Changing a minibinder against a bacterial DUF985 domain-containing protein

The target is a bacterial DUF985 domain-containing protein.

Target sequence: MCLLLATIVTFSVTHKQMDEVMMSRNPQDAQAIKTLLGLKPLPQEGGFYRETYRSACTIAGAGLPASYEGDRNAGTAIYFLLTPEEHSAWHVLPSDELFHFYLGDPVVMTQLPPGGGVDTQTLGVDLAAGQRPQVLVPGGAWQACRLAAGGALALLGCTVAPGFDFRDFHVATPEEVDRLAERNPTASEEIRRLAPRAHRS

Starting binder sequence: SEEMMKKISKDTQNFLVDLARLAFEGATEKELRAEVEIFRRALEKKYGLRFKLTLALEDSEDEDGDDRFTVKSLTLEIPQNQ

Co-folded model of the target and the binder:
């Protein structure tokens, strides 16, 4: 009786369907979030963002490590939106960046610490599965992330301390992506997959 | 229900297309199976049912002799007596 009532469905994919993944899925939901939160494209890195907080407390350049040029706000925060078409490409900051999962689908994050190794974590709310809604990227670590397969969107928060400044923001060049992949052969295809896209509208 | 099954089928097809793309781009078997587990748990949470997913892969070699996987199919089973 029970086995006769089980539902079993087998799915397959064609080359045409793989090409259709290049096209946006459920664009109205992502567009609504962009409009309500005033999000704009994040150049080079990818995704959509808006800065929501910039501390009035300033750290003088003399009080910062030598890698910083000039003063910095004590901290900053943004909304950050990922879609199937938009990943966060490889980049590095001297500051710590704390990711906060707000809503949507899980996000697969890869970090490459300066001391070596590959750290993979999933941003999300399924704690029993090892997902975490809060993930730290220590300053100096390369970082990149994408939606997990089948995801439609993820809204994140990102806190940066000392505060974000474009003077500190370094997105990987193609040569740097190649070196990162060569140095980390067990993750080389994921590293190359998360390279910066050549052009964005 | 019929509407629930249509939604589950759409979600699963979208997932499989993404997974097949990862495989085409050189994702390892470990990476592909990790994605299946993330999706399986997301389905269970979304629909309040238990799901069994069975991934069928076809292996081959790329031009460097490394293994490359092609997604043949994904079988979804929903036991009716949950």
């Amino acid at each position: 009786m029970c086995l006769l009532l089980a539902t079993i469905v087998t799915f397959s994919v064609t080359h045409k369907q793989m090409d259709e993944v290049m096209m946006s899925r459920n664009p109205q939901d992502a567009q609504a979030i962009k409009t309500l939160l005033g999000l704009k494209p994040l150049p080079q890195e990818g995704g959509f963002y808006r800065e929501t907080y910039r501390s009035a407390c300033t750290i003088a350049g003399a009080g910062l490590p030598a890698s910083y040029e000039g003063d910095r706000n004590a901290g900053t925060a943004i909304y950050f939106l990922l879609t199937p078409e938009e990943h966060s490409a490889w980049h590095v900051l001297p500051s710590d960046e704390l990711f906060h999962f707000y809503l949507g689908d899980p996000v697969v994050m890869t970090q490459l610490p300066p001391g070596g190794g590959v750290d993979t974590q999933t941003l999300g709310v399924d704690l029993a599965a090892g997902q975490r809604p809060q993930v730290l990227v220590p300053g100096g670590a390369w970082q990149a992330c994408r939606l997990a397969a089948g995801g439609a969107l993820a809204l994140l928060g990102c806190t940066v301390a000392p505060g974000f400044d474009f003077r500190d923001f370094h997105v990987a060049t193609p040569e740097e992506v190649d070196r990162l992949a060569e140095r980390n052969p067990t993750a080389s295809e994921e590293i190359r997959r998360l390279a910066p896209r050549a052009h964005r509208s | 229900s019929e509407e629930m099954m249509k939604k589950i089928s759409k979600d699963t097809q979208n997932f499989l297309v993404d997974l097949a793309r990862l495989a085409f781009e050189g994702a390892t078997e470990k990476e592909l199976r990790a994605e299946v587990e993330i999706f399986r748990r997301a389905l269970e949470k979304k629909y309040g049912l238990r799901f069994k997913l069975t991934l069928a892969l076809e292996d081959s070699e790329d031009e460097d002799g490394d293994d490359r996987f092609t997604v043949k199919s994904l079988t979804l089973e929903i036991p009716q007596n949950q």

All structures and effects described here come from computation, and none has been measured in an experiment.

What happens when the starting binder, the first parent sequence, receives p.Asn14Val + p.Lys72Arg?

Result: The modelled interaction stays about the same, and the parent sequence is kept. Val14, in the binder's first helix, rests against target Arg25 as the asparagine did. Arg72, in its second strand, keeps a positive charge and still only grazes target Phe11 and Ser12.

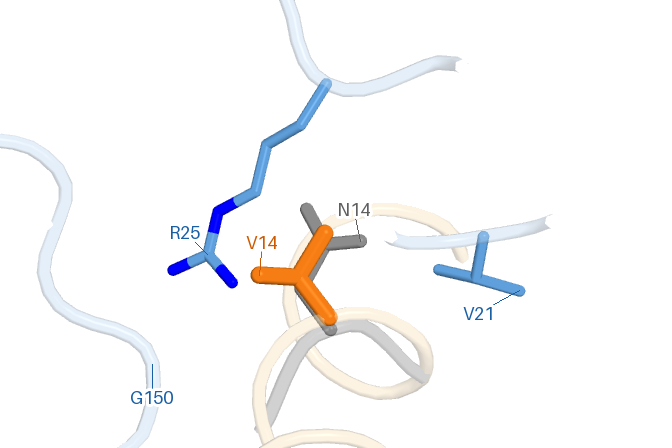
The binder's p.Asn14Val beside target Val21, Arg25 and Gly150, with the old side chain gray, the new one orange and target residues blue. These views use one predicted model apiece and draw its polar contacts as dashes; the text counts only contacts that most of the models share.

How does the second helix respond to p.Glu35Met + p.Arg41Tyr?

Result: The modelled interaction gets much weaker, and no reliable bound structure emerges. In the parent sequence, binder Glu35 forms a salt bridge with target Arg146 and a hydrogen bond to the backbone of target Ala149, while binder Arg41 pairs with target Asp126. Neutral replacements cannot form either salt bridge, a likely reason for the decline.

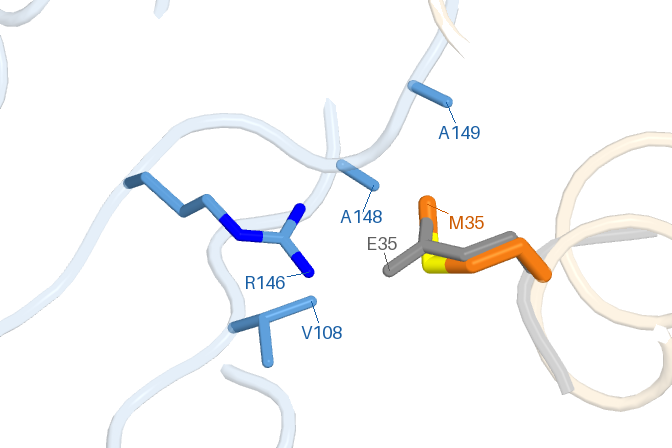
The p.Glu35Met change overlaid on the parent's pose, near target Arg146, Ala148 and Ala149.

What follows from p.Ser9Thr + p.Phe24Glu, both in the first helix?

Result: This design has a stronger modelled interaction and becomes the parent sequence. Thr9 keeps the serine's contact with target Phe11 and adds a methyl group. Phe24 had no consistent partner, whereas Glu24 lightly brushes target His15 and Met18. Binder Val17 also trades target Val13 and Gln17 for Met22. These small shifts do not reveal which change helps.

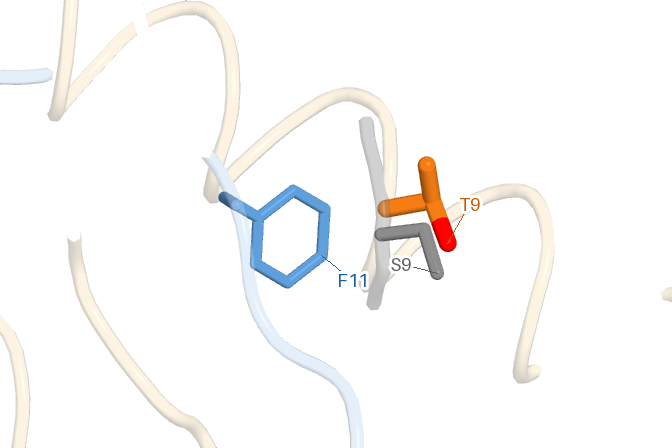
The p.Ser9Thr change next to target Phe11.

What does p.Leu22Gln + p.Thr75His do?

Result: The modelled interaction weakens sharply, leaving no dependable pose. Leu22, in the first helix, lay against target Arg146 and Arg193, whose long side chains offer nonpolar surface that may suit leucine better than glutamine. Thr75, in the second strand, hydrogen-bonded to target Thr10, and a bulkier histidine may not reproduce that bond.

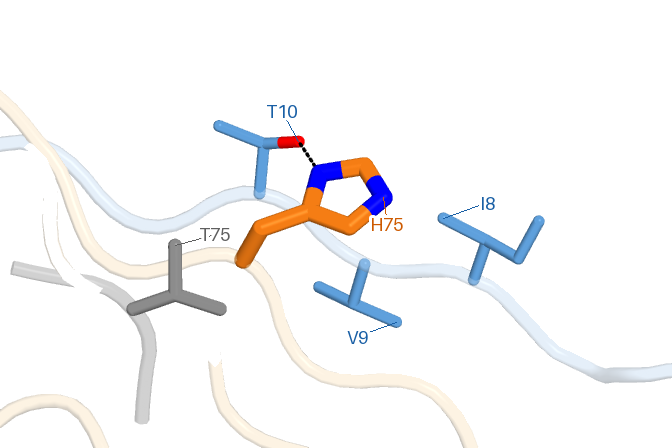
The p.Thr75His change alongside target Ile8, Val9 and Thr10.

How does the binder fare with p.Leu16Phe + p.Glu35Arg, one change in each helix?

Result: Its modelled interaction is far weaker, and it cannot be placed with confidence. Binder Leu16 sat against target Phe11, Ser12 and Val13. Arg35 puts a positive charge where glutamate paired with target Arg146, so repulsion is plausible, though the phenylalanine's share is unknown.

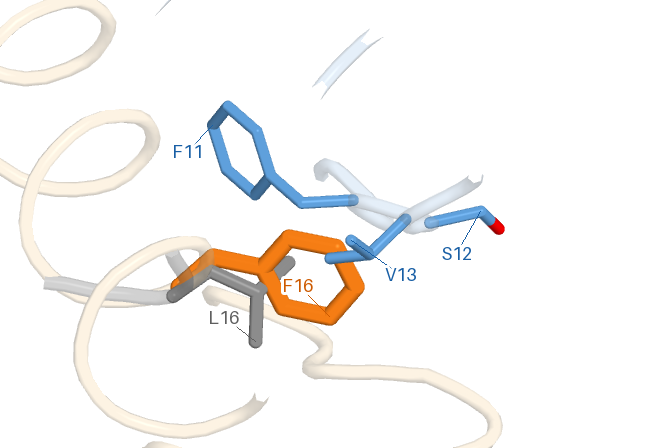
The p.Leu16Phe change overlaid on the parent's pose, with target Phe11, Ser12 and Val13.

What about two tyrosines in the first helix, p.Asn14Tyr + p.Leu16Tyr?

Result: The modelled interaction gets stronger, making this the new parent sequence. Tyr14 reaches target Val21 as well as Arg25. Tyr16 keeps the leucine's contacts with target Phe11, Ser12 and Val13 and adds a hydrogen bond to the Val13 backbone. Nearby, binder Lys72 gains a backbone hydrogen bond to target Ser12. An aromatic ring evidently fits at position 16, which casts more suspicion on Arg35 in the previous design.

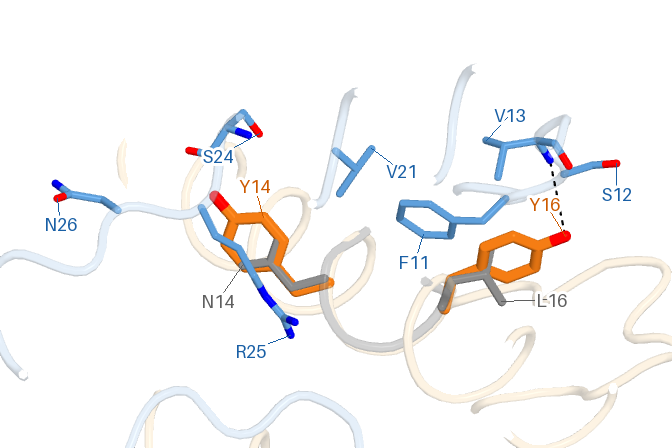
The p.Leu16Tyr and p.Asn14Tyr changes with target Phe11, Ser12, Val13, Val21 and Arg25.

What is the effect of p.Leu22Phe + p.Leu76Ala?

Result: A weaker modelled interaction leaves the parent sequence in place. Phe22 still touches target Arg146 and Arg193 and adds Ala149, but binder Glu25 loses its packing against target Arg193. In the second strand, Ala76 retains the backbone hydrogen bond with target Val9. The ring may disturb its neighbours, or the small alanine may leave the strand less well supported.

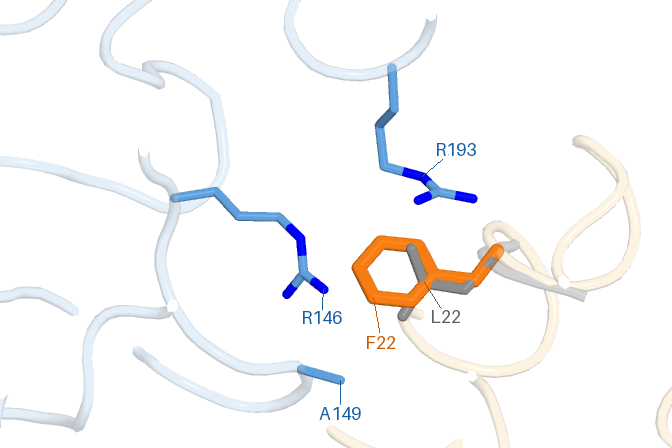
The p.Leu22Phe change among target Arg146, Ala149 and Arg193.

What comes of the adjacent first-helix changes p.Asp18Met + p.Leu19Gln?

Result: The modelled interaction becomes much weaker, with no trustworthy complex. Binder Asp18 formed a salt bridge with target Arg25 and a hydrogen bond to the backbone of target Gly150, and methionine is suited to neither. Leu19 hardly reached target Ala149, although a polar replacement could also upset the binder's own packing.

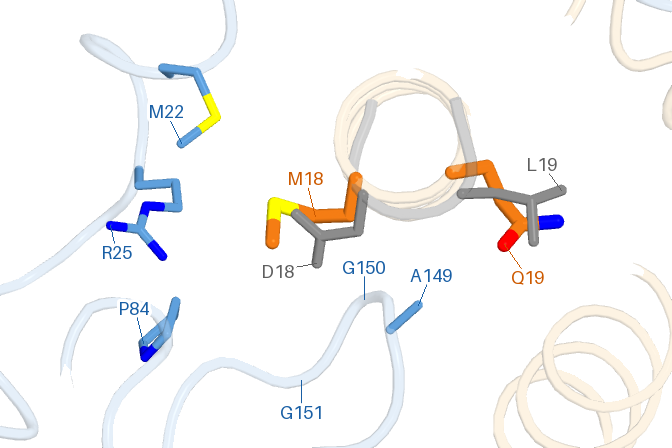
The p.Asp18Met and p.Leu19Gln changes near target Arg25, Ala149 and Gly150.

What if position 14 returns to asparagine, in p.Tyr14Asn + p.Tyr47His?

Result: Little changes in the modelled interaction, so the parent sequence keeps both tyrosines. Asn14 gives up target Val21 but still touches Arg25, and position 47, in the second helix, has no lasting target contact either way. This suggests that Tyr16 mattered more than Tyr14 in the earlier gain.

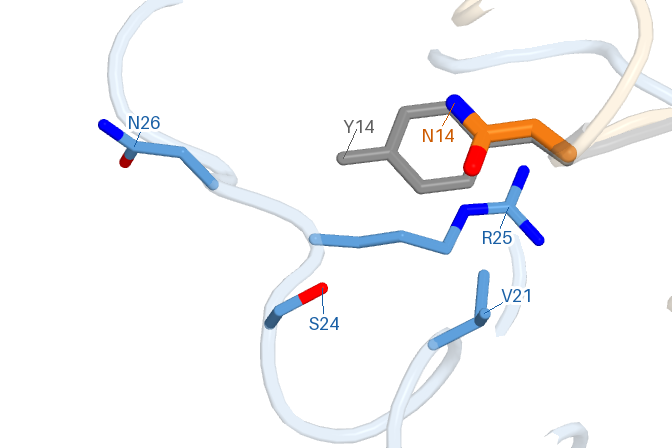
The p.Tyr14Asn change beside target Val21 and Arg25.

Where does p.Tyr16Met + p.Arg41Lys lead?

Result: It gives a far weaker modelled interaction. Met16 touches only target Phe11, losing Ser12, Val13 and the hydrogen bond. Lys41 stays against target Ala129 but no longer forms the salt bridge with target Asp126. Both sites lose contacts, so the cost cannot be assigned to one.

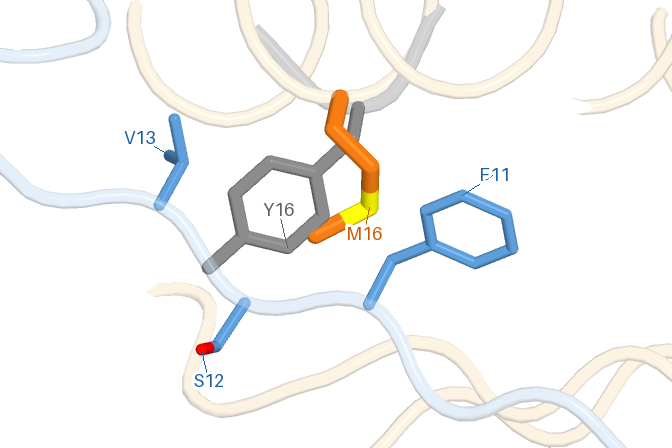
The p.Tyr16Met change with target Phe11, Ser12 and Val13.

How does p.Phe39Met + p.Gln80Phe turn out?

Result: The modelled interaction is greatly weakened, and the binder's position becomes uncertain. Phe39, in the second helix, only skimmed target Ala149, while Gln80, in the closing loop, lay against target Leu4 and Leu5. These modest contacts do not explain so large an effect.

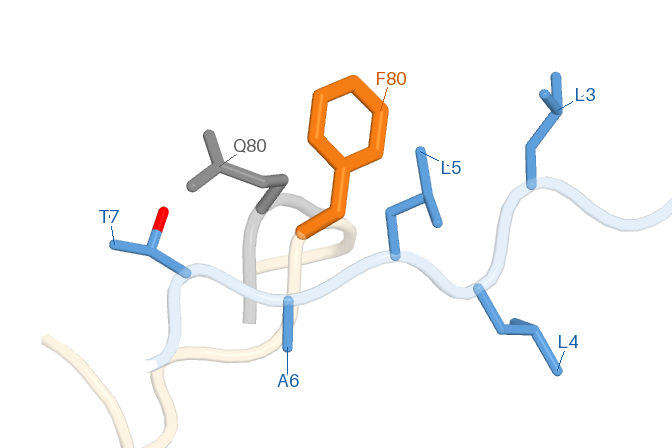
The p.Gln80Phe change along target Leu3 to Thr7.

What happens with two acidic replacements, p.Arg21Glu + p.Gln80Asp?

Result: The modelled interaction gets weaker. Arg21, in the first helix, formed a salt bridge with target Asp19, whereas Glu21 shares that residue's charge and finds no stable partner. Binder Glu24 also loses its hydrogen bond to target His15. Asp80 gains a backbone hydrogen bond with target Leu5 and shifts from Leu4 toward Ala6, but that apparently does not compensate.

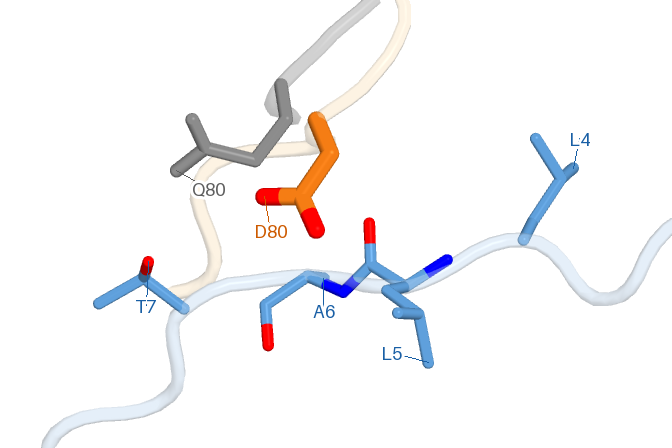
The p.Gln80Asp change beside target Leu4, Leu5, Ala6 and Thr7.

How does the first helix take p.Val17Phe + p.Leu22Lys?

Result: This design's modelled interaction is much weaker, and no convincing pose is found. Binder Val17 nestled against the hydrophobic target residues Met18, Val21 and Met22, where phenylalanine may be too large. Lys22 would bring a positive charge up to target Arg146 and Arg193. Either change could be responsible.

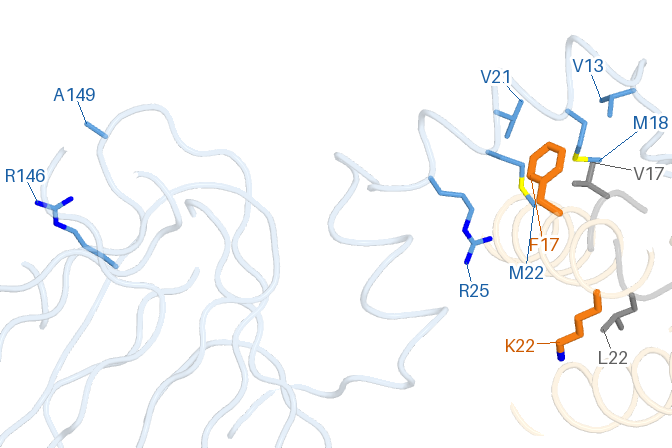
The p.Val17Phe and p.Leu22Lys changes with target Met18, Val21, Met22 and Arg146.

What does the pairing p.Arg41Lys + p.Leu74Val produce?

Result: The modelled interaction turns far weaker. Val74, in the second strand, preserves the backbone hydrogen bond with target Phe11, while Lys41 again loses target Asp126. The repeat suggests that charge alone is insufficient at position 41, and that arginine's reach and broad guanidinium group matter.

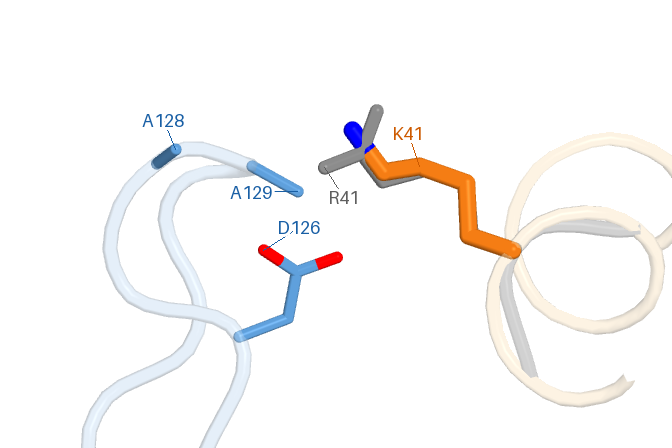
The p.Arg41Lys change near target Asp126, Ala128 and Ala129.

What about two leucines in the second helix, p.Ile38Leu + p.Arg41Leu?

Result: Here the modelled interaction gets much weaker. Leu38 touches target Ala148, where isoleucine touched Pro106. Leu41 cannot form the salt bridge with target Asp126 and scarcely reaches Ala129. Every replacement of Arg41 has accompanied a large decline, although always together with another change.

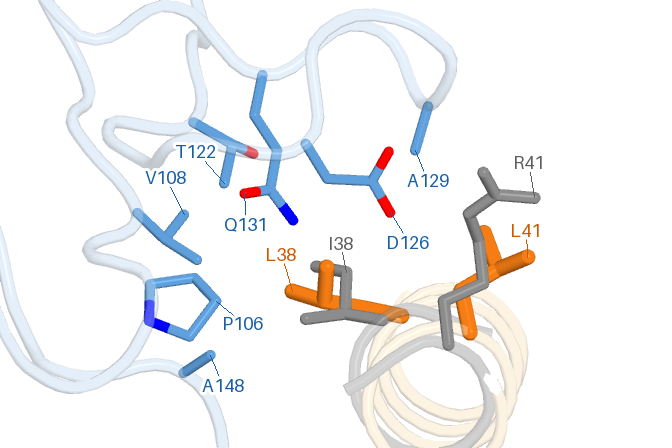
The p.Ile38Leu and p.Arg41Leu changes with target Pro106, Asp126, Ala129 and Ala148.

What is the outcome of p.Lys45Arg + p.Glu77Gln?

Result: The modelled interaction grows stronger, and both changes pass into the parent sequence. Lys45, in the second helix, had no persistent target contact, but Arg45 lies against target Val125 and Asp126 and gives that aspartate a second salt bridge. Gln77, in the second strand, touches target Ile8 as glutamate did. The new bridge is the likelier explanation, though removing the charge at position 77 may contribute.

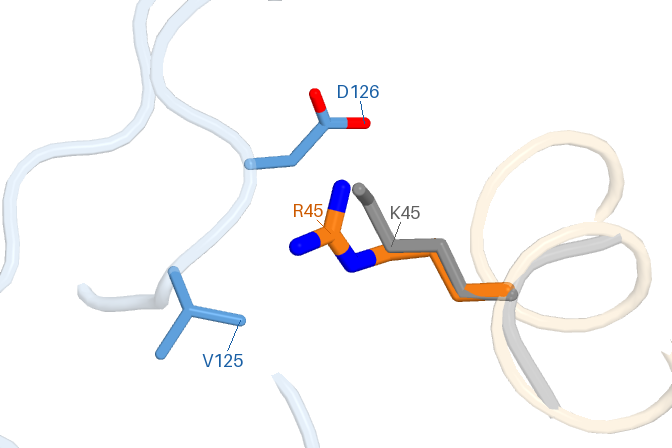
The p.Lys45Arg change beside target Val125 and Asp126.

And what does p.Glu25Trp + p.Arg45Leu do?

Result: The modelled interaction becomes far weaker, without a reliable bound structure. Glu25, in the first helix, formed a salt bridge with target Arg193, and binder Arg45 formed one with target Asp126. Tryptophan and leucine remove both charge pairs, which probably accounts for much of the loss.

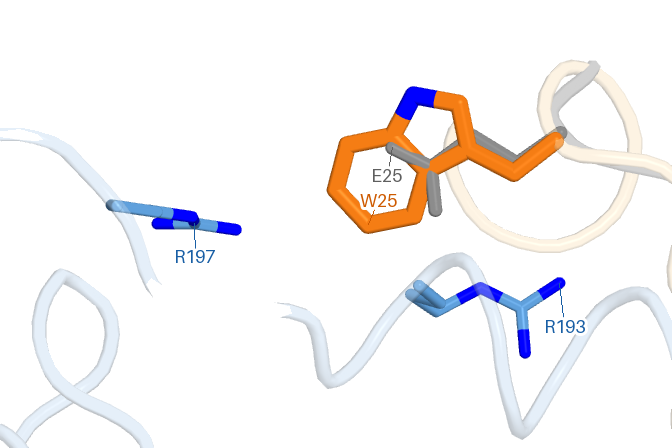
The p.Glu25Trp change overlaid on the parent's pose, near target Arg193 and Arg197.

The best design overall carries p.Ser9Thr + p.Asn14Tyr + p.Leu16Tyr + p.Phe24Glu + p.Lys45Arg + p.Glu77Gln. Its modelled interaction is much stronger than that of the starting binder, and its interface is predicted with confidence.

Final binder sequence: SEEMMKKITKDTQYFYVDLARLAEEGATEKELRAEVEIFRRALERKYGLRFKLTLALEDSEDEDGDDRFTVKSLTLQIPQNQ

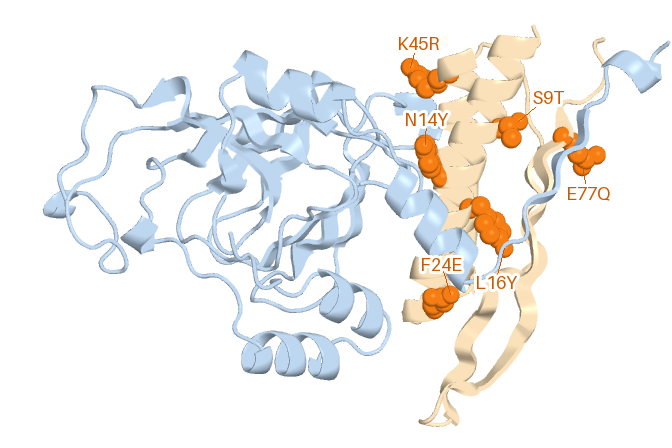
The whole final complex, with the target pale blue, the binder pale orange and side chains that differ from the start shown as orange spheres.

For this target, the predictions favor a binder with well-matched charges: Asp18 facing target Arg25, Glu25 facing target Arg193, Glu35 facing target Arg146, and arginines at 41 and 45 facing target Asp126. Because changes came in pairs, each individual preference remains an inference.

They also favor close packing along the binder's first helix. Tyrosine at 16 covers target Phe11 to Val13, although its hydrogen bond is not evident in the final model. A compact valine at 17 meets target Met18, Val21 and Met22, and leucine at 22 lies against target Arg146 and Arg193. Position 14 is more tolerant. The binder's second strand pairs through the backbone of residues 74, 76 and 78 with target Phe11, Val9 and Thr7, while binder Thr75 hydrogen-bonds to target Thr10.

The predictions argue against neutralizing or reversing the binder's paired charges, including Arg21, and against substituting lysine for Arg41. Polar, positive or bulkier residues at 22 and a large ring at 17 also look best avoided.